A binder at this site on the UspA domain-containing protein from Sphingomonadaceae faced a mixed chemical surface, where nonpolar side chains lay beside basic residues and exposed backbone. Covering such a surface means displacing water without leaving polar groups unpaired.

Target sequence: MRIYLTVIDDTPEALIALRFAARRAVKTGGGVEILALLPPQEFIPFGGVQATIEDEQQRHAEGLVARAAGTLLEESGVRPSITVRSGDGPKVIRALIAENPQIAALVLGAAADGAPGALVTHFAADVGALPVPLMIVPGGLSAEAIDRLS

Starting minibinder, 67 residues: MSKAEKKAEAILEALKKNNSPNKVFILWPDDENDKKPYALVYKDEDGEYKIEYFSSVEEAEELWDSI

Predicted starting complex, target first:
């Protein structure tokens, strides 16, 4: 079974990439894994402040994932696997790919204007070392354009 | 050369530099006049690195699935 790994956050291009990943999964009889990245944890000497920041980040990630997974199931019938990790984005993604040999491609959304985003920039530059295929999906694709692709 | 073409060439060079068997599907919508905005960068069966441009995702997906 081919798993399409995608990364969810607040950006509209993340949702576009997720929808594209779902279409690929439906076409191939595969699945989707959603990664929610939390920021790297910093040492903060005041533990109460640290705990509050981490709780808010966790709840935000849980909300994003719940909405994305619900939308995906409703639109495509694909039930995604969900992974929540903190750390440096590229390192977390490489570790996840190494842990799950069913991951067949990394699917990332490129911002429609300005710079394409840190993950896209990193993996496009380092694609020769990436052990899975890379799909870069433009954030300017409409939901209608993605629907036409299936 | 468009921004999309420049990025596809950079990816091609990254694959060559590492002798990578990887494949990359990209679209950089930097130019609204681009009639072939989809690119696939890959190593073919003869060992040669190629960029192919497409006007539709379906055409690009057909090649992607075959390599």
């Amino acid at each position: 079974m081919r798993i399409y790994l995608t990364v969810i956050d607040d950006t509209p291009e993340a949702l576009i990439a997720l929808r594209f990943a779902a279409r690929r999964a439906v076409k191939t009889g595969g699945g989707v894994e959603i990664l929610a990245l939390l920021p790297p944890q910093e040492f903060i000497p005041f533990g109460g402040v640290q705990a509050t920041i981490e709780d808010e980040q966790q709840r935000h990630a849980e909300g994003l994932v719940a909405r994305a997974a619900g939308t995906l199931l409703e639109e495509s019938g694909v039930r995604p696997s969900i992974t929540v990790r903190s750390g440096d984005g590229p390192k977390v993604i490489r570790a996840l790919i190494a842990e799950n040999p069913q991951i067949a491609a990394l699917v990332l959304g490129a911002a429609a204007d300005g710079a394409p985003g840190a993950l896209v920039t990193h993996f496009a530059a380092d694609v020769g070392a990436l052990p899975v295929p890379l799909m870069i999906v433009p954030g300017g694709l409409s939901a209608e354009a993605i629907d036409r692709l299936s | 050369m468009s921004k999309a073409e420049k990025k596809a060439e950079a990816i091609l060079e990254a694959l060559k530099k590492n002798n990578s068997p990887n494949k990359v599907f990209i679209l950089w919508p930097d130019d609204e006049n681009d009639k072939k905005p989809y690119a696939l960068v890959y190593k073919d069966e003869d060992g040669e690195y190629k960029i192919e441009y497409f006007s539709s995702v379906e055409e690009a997906e057909e090649l992607w699935d075959s390599i």

All structures and binding changes were computed, and none was checked by experiment. Each candidate was made from and compared with the parent, the best design up to that point. Replacements were carried forward only where stated.

## Candidate 1: A14->Q

A14, in the binder's first helix, only grazed target A125, V127 and G128. With A14->Q, predicted binding was flat against the parent. Glutamine stayed at the margin of target A124, A125 and V127, apparently finding no firm partner for its amide.

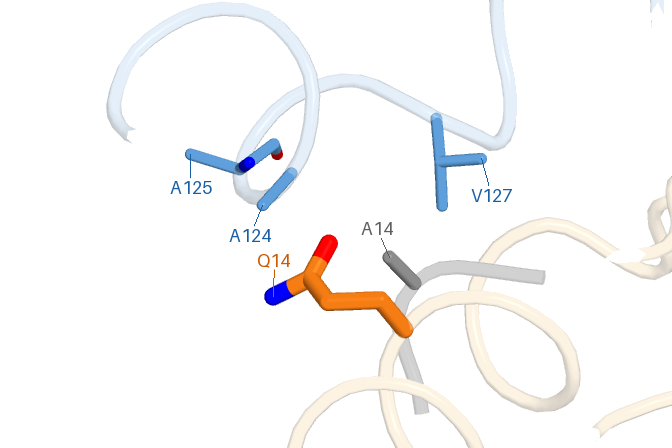
A14->Q beside target A124, A125 and V127, with the old side chain gray, the new one orange and target residues blue. Each close-up shows one of several predicted models, with close polar atoms joined by dashes; the discussion ignores those that don't recur across predictions.

## Candidate 2: V57->W

V57, in the binder's second helix, rested against target L149. With V57->W, the binder was predicted to grip about as well as before. Tryptophan reached target F20, R24 and S150 and hydrogen-bonded to the L149 backbone, but lost salt bridges from binder E61 and D65 may have offset these gains.

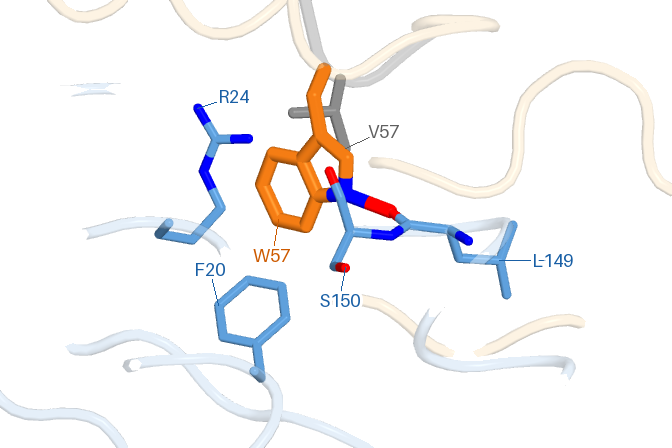
V57->W with target F20, R24, L149 and S150, the old binder superposed on the new pose.

## Candidate 3: A14->N and N18->Q

In the first helix, binder A14 made only glancing contacts and N18 lay against target G128. The binder carrying A14->N and N18->Q outperformed the parent in predicted binding and became the new parent. N14 hydrogen-bonded to the backbone of target A124, and Q18 to that of target A125, V127 and G128. Amides pairing with exposed backbone probably helped, although neither replacement could be credited alone.

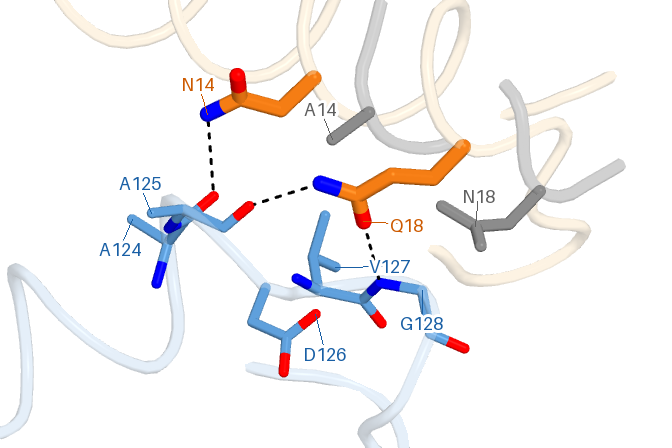
A14->N and N18->Q beside target residues A124 to G128.

## Candidate 4: F25->R

F25, in the binder's first strand, contacted target F20 and M135 while its backbone paired with target L134 and I136. F25->R sent predicted binding down. Arginine merely brushed target L134 and the pose shifted, suggesting that a charge suited this nonpolar patch poorly.

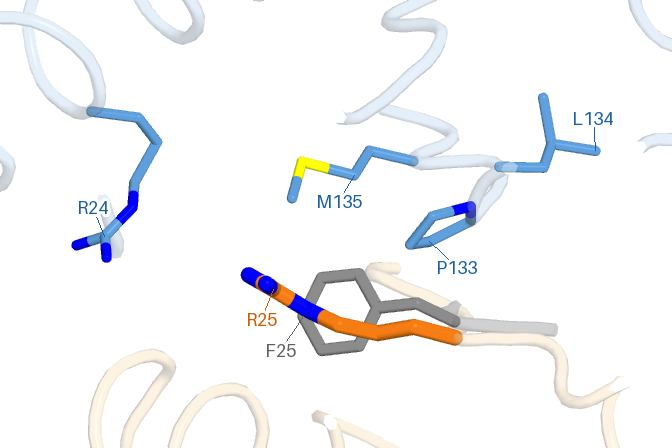
F25->R with target R24, P133, L134 and M135, the old binder superposed on the new pose.

## Candidate 5: W64->S

Binder W64, in the second helix, covered target P133 and M135. With W64->S, the modelled grip was about the same. Serine scarcely reached target P133, so either the ring contributed little or new contacts from binder V24, W28 and Y38 compensated.

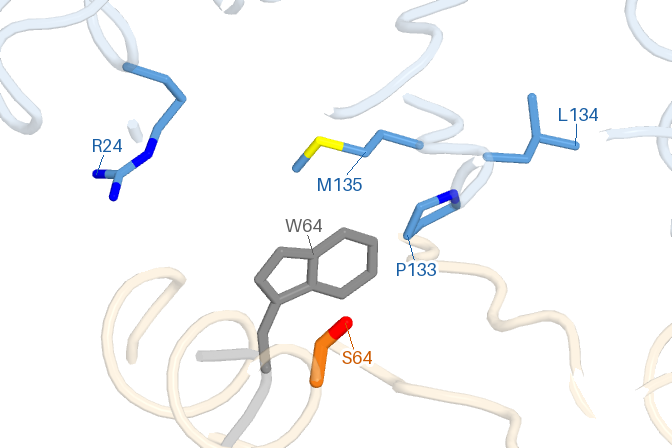
W64->S near target R24, P133, L134 and M135.

## Candidate 6: N14->H

Binder N14 hydrogen-bonded to the target A124 backbone and touched target A125. The binder carrying N14->H matched the parent in predicted binding. Histidine kept only the A125 contact, implying that the hydrogen bond was dispensable or offset by gains elsewhere.

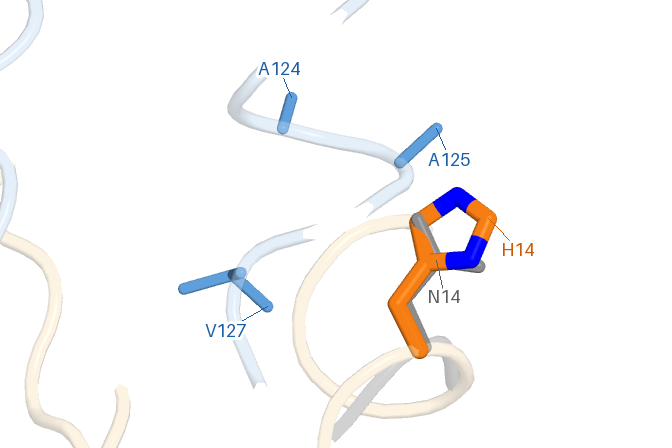
N14->H near target A124, A125 and V127.

## Candidate 7: S20->Q and N22->L

In the loop before the binder's first strand, S20 skimmed target V127 and G128, while N22 hydrogen-bonded to the backbone of target V127, L130 and V132. S20->Q with N22->L lowered predicted binding. Q20 met target G128, L22 held no lasting contact, and the pose moved. Leucine's side chain cannot hydrogen-bond, a plausible cause that this pair did not isolate.

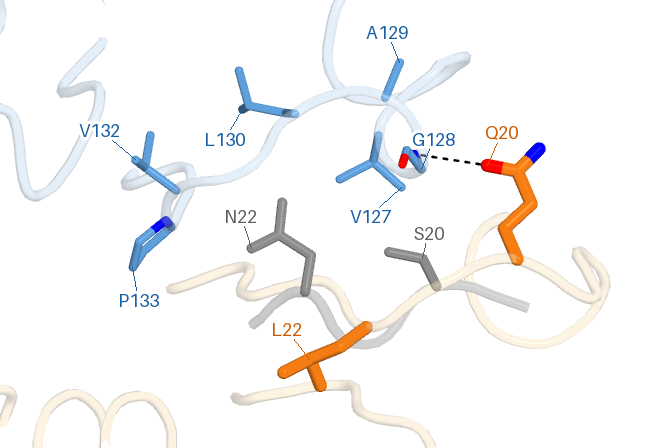
S20->Q and N22->L near target V127, G128, L130 and V132.

## Candidate 8: N22->S and V57->R

Binder N22 made those same backbone bonds, and V57 contacted target R23 and L149. With N22->S and V57->R, the binder was expected to grip worse. No reliable pose emerged. Serine may have been too short, or arginine repelled by target R23.

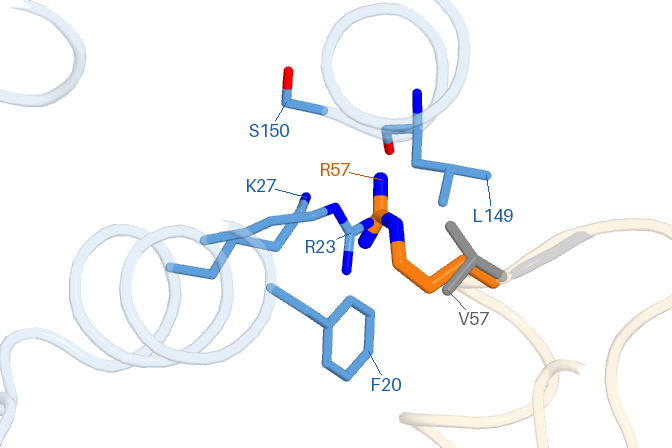
V57->R near target F20, R23, K27 and L149, the variant superposed on the earlier design's pose.

## Candidate 9: V57->L

Binder V57 sat against target R23 and L149. The binder carrying V57->L far outperformed the parent in predicted binding and was carried forward. Leucine kept the R23 contact, and binder W28 gained one with target A110. The longer aliphatic chain may have fitted better, but the contacts did not explain so large a gain.

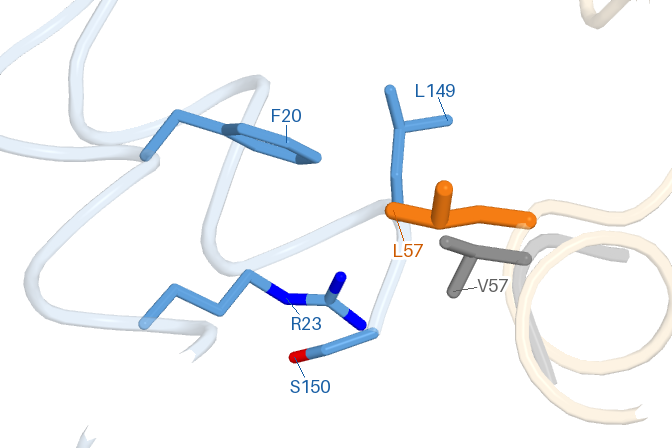
V57->L near target F20, R23, L149 and S150.

## Candidate 10: K23->F

Binder K23, in the first strand, lay on target P133 and paired its backbone with target L134. With K23->F, predicted binding fell sharply. The complex could not be modelled with confidence, leaving the cause unresolved.

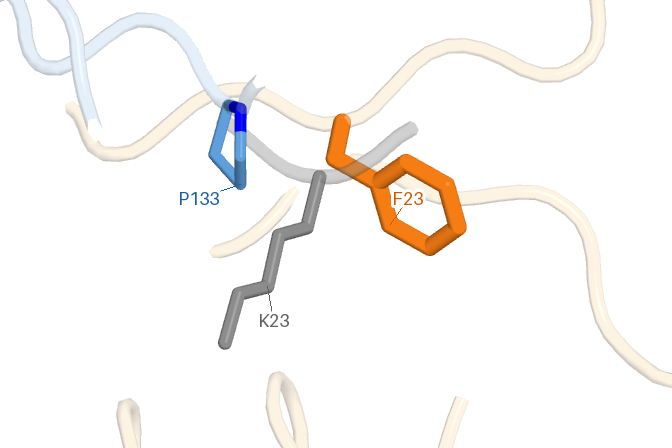
K23->F beside target P133.

## Candidate 11: N14->M

Binder N14 engaged target A124 and A125. With N14->M, the computed grip was far worse. Methionine touched A125 without the hydrogen bond, and binder Q18 lost its bonds to target A125 and V127. Since histidine had been tolerated without the A124 bond, the disturbance of Q18 seemed the likelier cause.

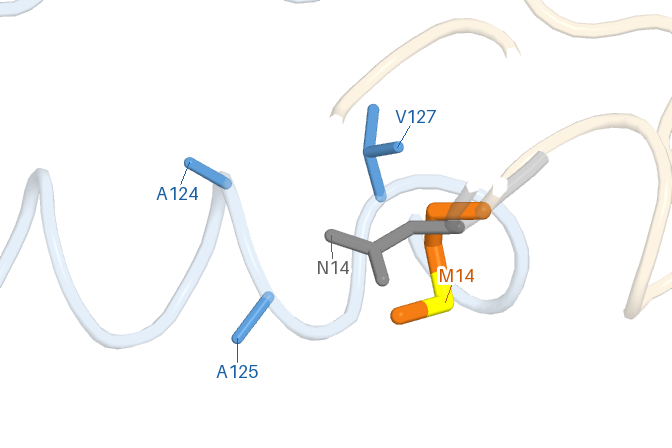
N14->M near target A124, A125 and V127.

## Candidate 12: W28->I

Binder W28, in the first strand, pressed against target A110 and P138. The binder carrying W28->I greatly underperformed the parent in predicted binding. Isoleucine made no stable contact, the pose shifted, and binder Q18 lost hydrogen bonds. The indole's reach probably helped to seat the binder.

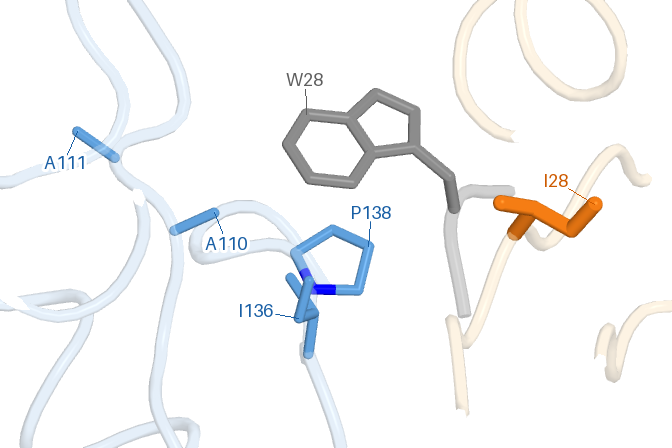
W28->I near target A110, A111, I136 and P138.

## Candidate 13: F25->W and Y38->E

Binder F25 paired with the target strand and touched its M135, whereas Y38, in the binder's second strand, had no persistent contact. F25->W with Y38->E brought predicted binding down. W25 kept these contacts and added target F20 and R24, and E38 remained unengaged. Binder residues 27 to 29 lost contacts with target P138 or L141, a possible cause attributable to either replacement.

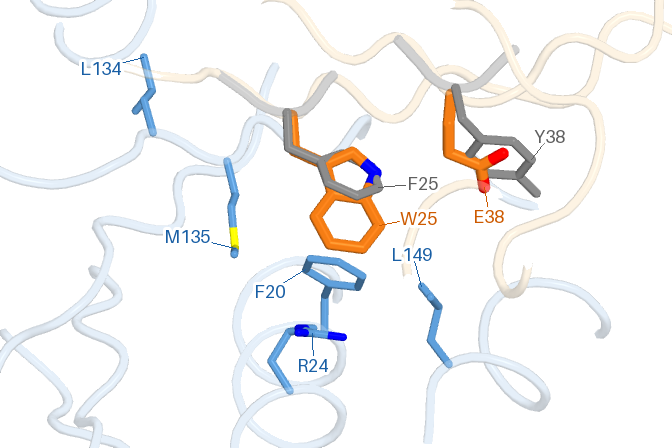
F25->W and Y38->E with target F20, R24, M135 and L149.

## Candidate 14: S20->L

Binder S20 lay at the fringe of target V127 and G128. With S20->L, the binder was predicted to grip far worse. Leucine met G128, but the pose moved and binder I11 and N14 lost their contacts with target A124. Added bulk in the loop may have displaced the first helix.

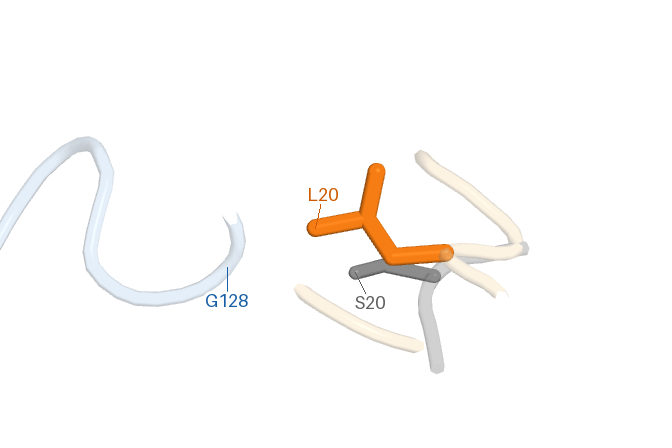
S20->L beside target G128, the old binder superposed on the new pose.

## Candidate 15: I26->V

Binder I26, in the first strand, only brushed target I136. The binder carrying I26->V fell far short of the parent in predicted binding. Valine was similarly peripheral, and binder I11 lost contact with target A124. These small changes did not explain the result, although I26 may have supported the binder's own fold.

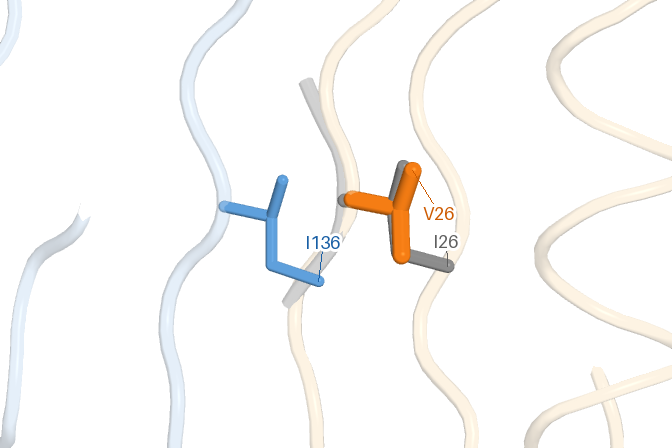
I26->V beside target I136.

## Candidate 16: L57->F

Binder L57 leaned on target R23. L57->F drove predicted binding steeply down. Phenylalanine contacted target F20 and R24 instead, and binder E61 lost its salt bridge to target R23. As tryptophan had only matched valine, aromatic rings seemed to fit here less well than leucine.

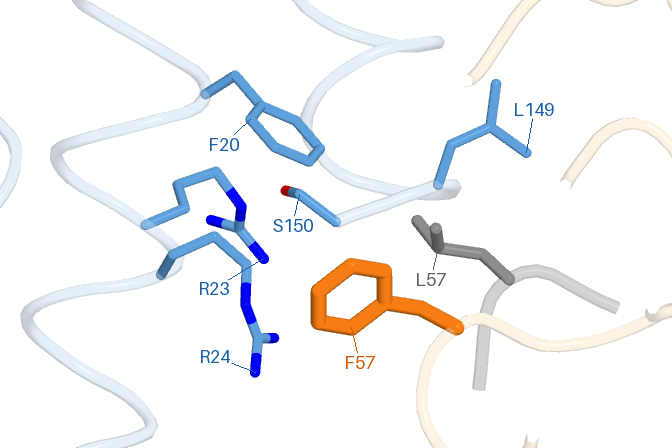
L57->F near target F20, R23, R24 and L149.

## Candidate 17: E61->N

Binder E61, in the second helix, formed salt bridges with target R23 and R24 and lay along target R24 and K27. With E61->N, the modelled grip was worse. Asparagine kept no regular contact, and binder D65 lost its bridge to target R24. The short, neutral amide probably supplied neither charge pairing nor packing.

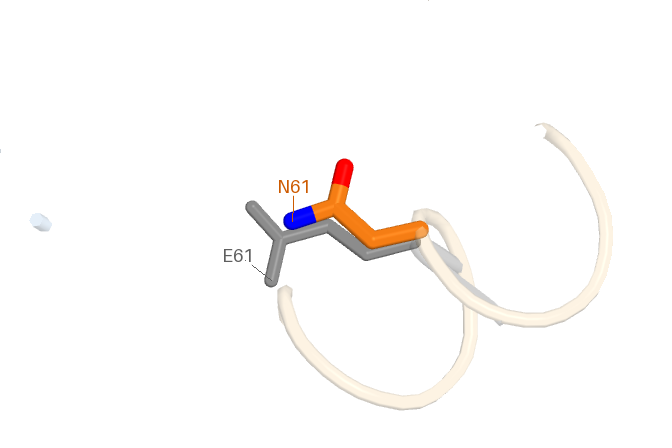
E61->N, with the old binder superposed on the new pose and no target residue near enough to draw.

## Candidate 18: L27->R

Binder L27, in the first strand, paired its backbone with target I136 and contacted target P138 and L141. The binder carrying L27->R underperformed the parent in predicted binding. Arginine kept the pairing and P138 but lost L141, and the first helix's hydrogen bonds rearranged. This nonpolar patch likely preferred leucine.

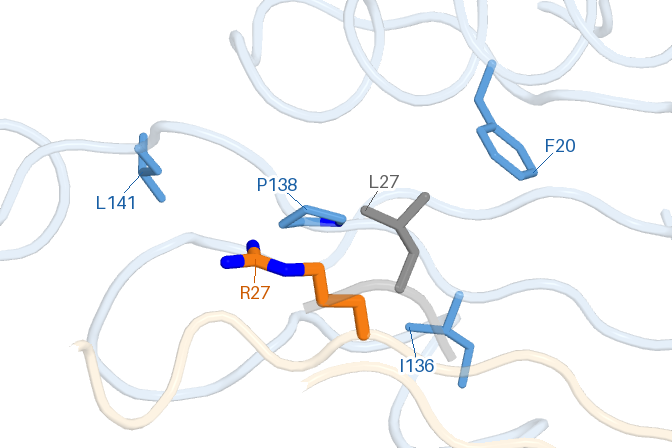
L27->R near target F20, I136, P138 and L141.

## Candidate 19: E61->M

Binder E61 was salt-bridged to target R23 and R24. With E61->M, predicted binding rose sharply, and the replacement was kept. Methionine lay against target R24 and M135. Given the result with asparagine, long nonpolar packing, rather than charge removal alone, probably accounted for the gain.

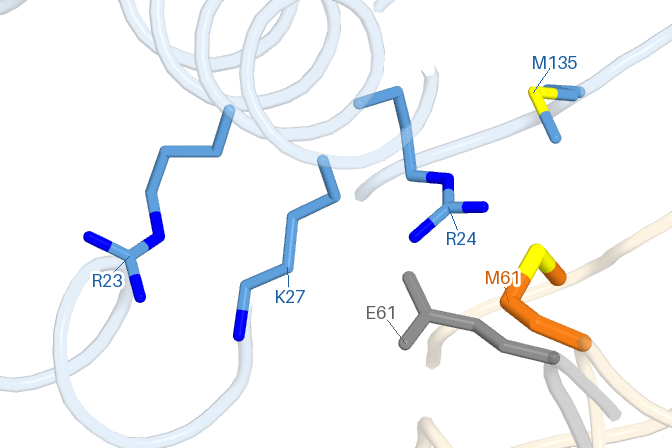
E61->M near target R23, R24, K27 and M135.

## Final design and target preferences

Candidate 19 was the best overall. It carried A14->N, N18->Q, V57->L and E61->M and was predicted to bind far better than the start.

Final sequence: MSKAEKKAEAILENLKKQNSPNKVFILWPDDENDKKPYALVYKDEDGEYKIEYFSSLEEAMELWDSI

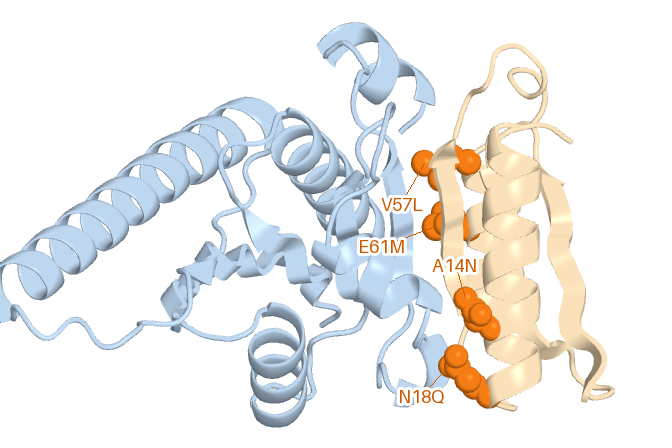
The final complex, with the target pale blue, the binder pale orange and side chains that differ from the start as orange spheres.

The predictions favored a binder strand paired with target L134 and I136 through the backbones of K23, F25 and L27, with nonpolar side chains at 25 and 27, isoleucine at 26 and tryptophan at 28. Beside it, they favored polar binder residues facing the target backbone from A124 to V132: asparagine or histidine at 14, glutamine at 18 and asparagine at 22, with a small serine at 20. On the binder's second helix they favored leucine at 57 and methionine at 61, even near target arginines, whereas W64 could give way to serine.

The binder replacements to avoid, by the same predictions, were arginine at 25 or 27, smaller side chains at 26 or 28, bulk at 20, methionine at 14, phenylalanine at 23 or 57, and a short amide at 61. Losing N22 also appeared unfavorable, although it was tested only alongside other replacements.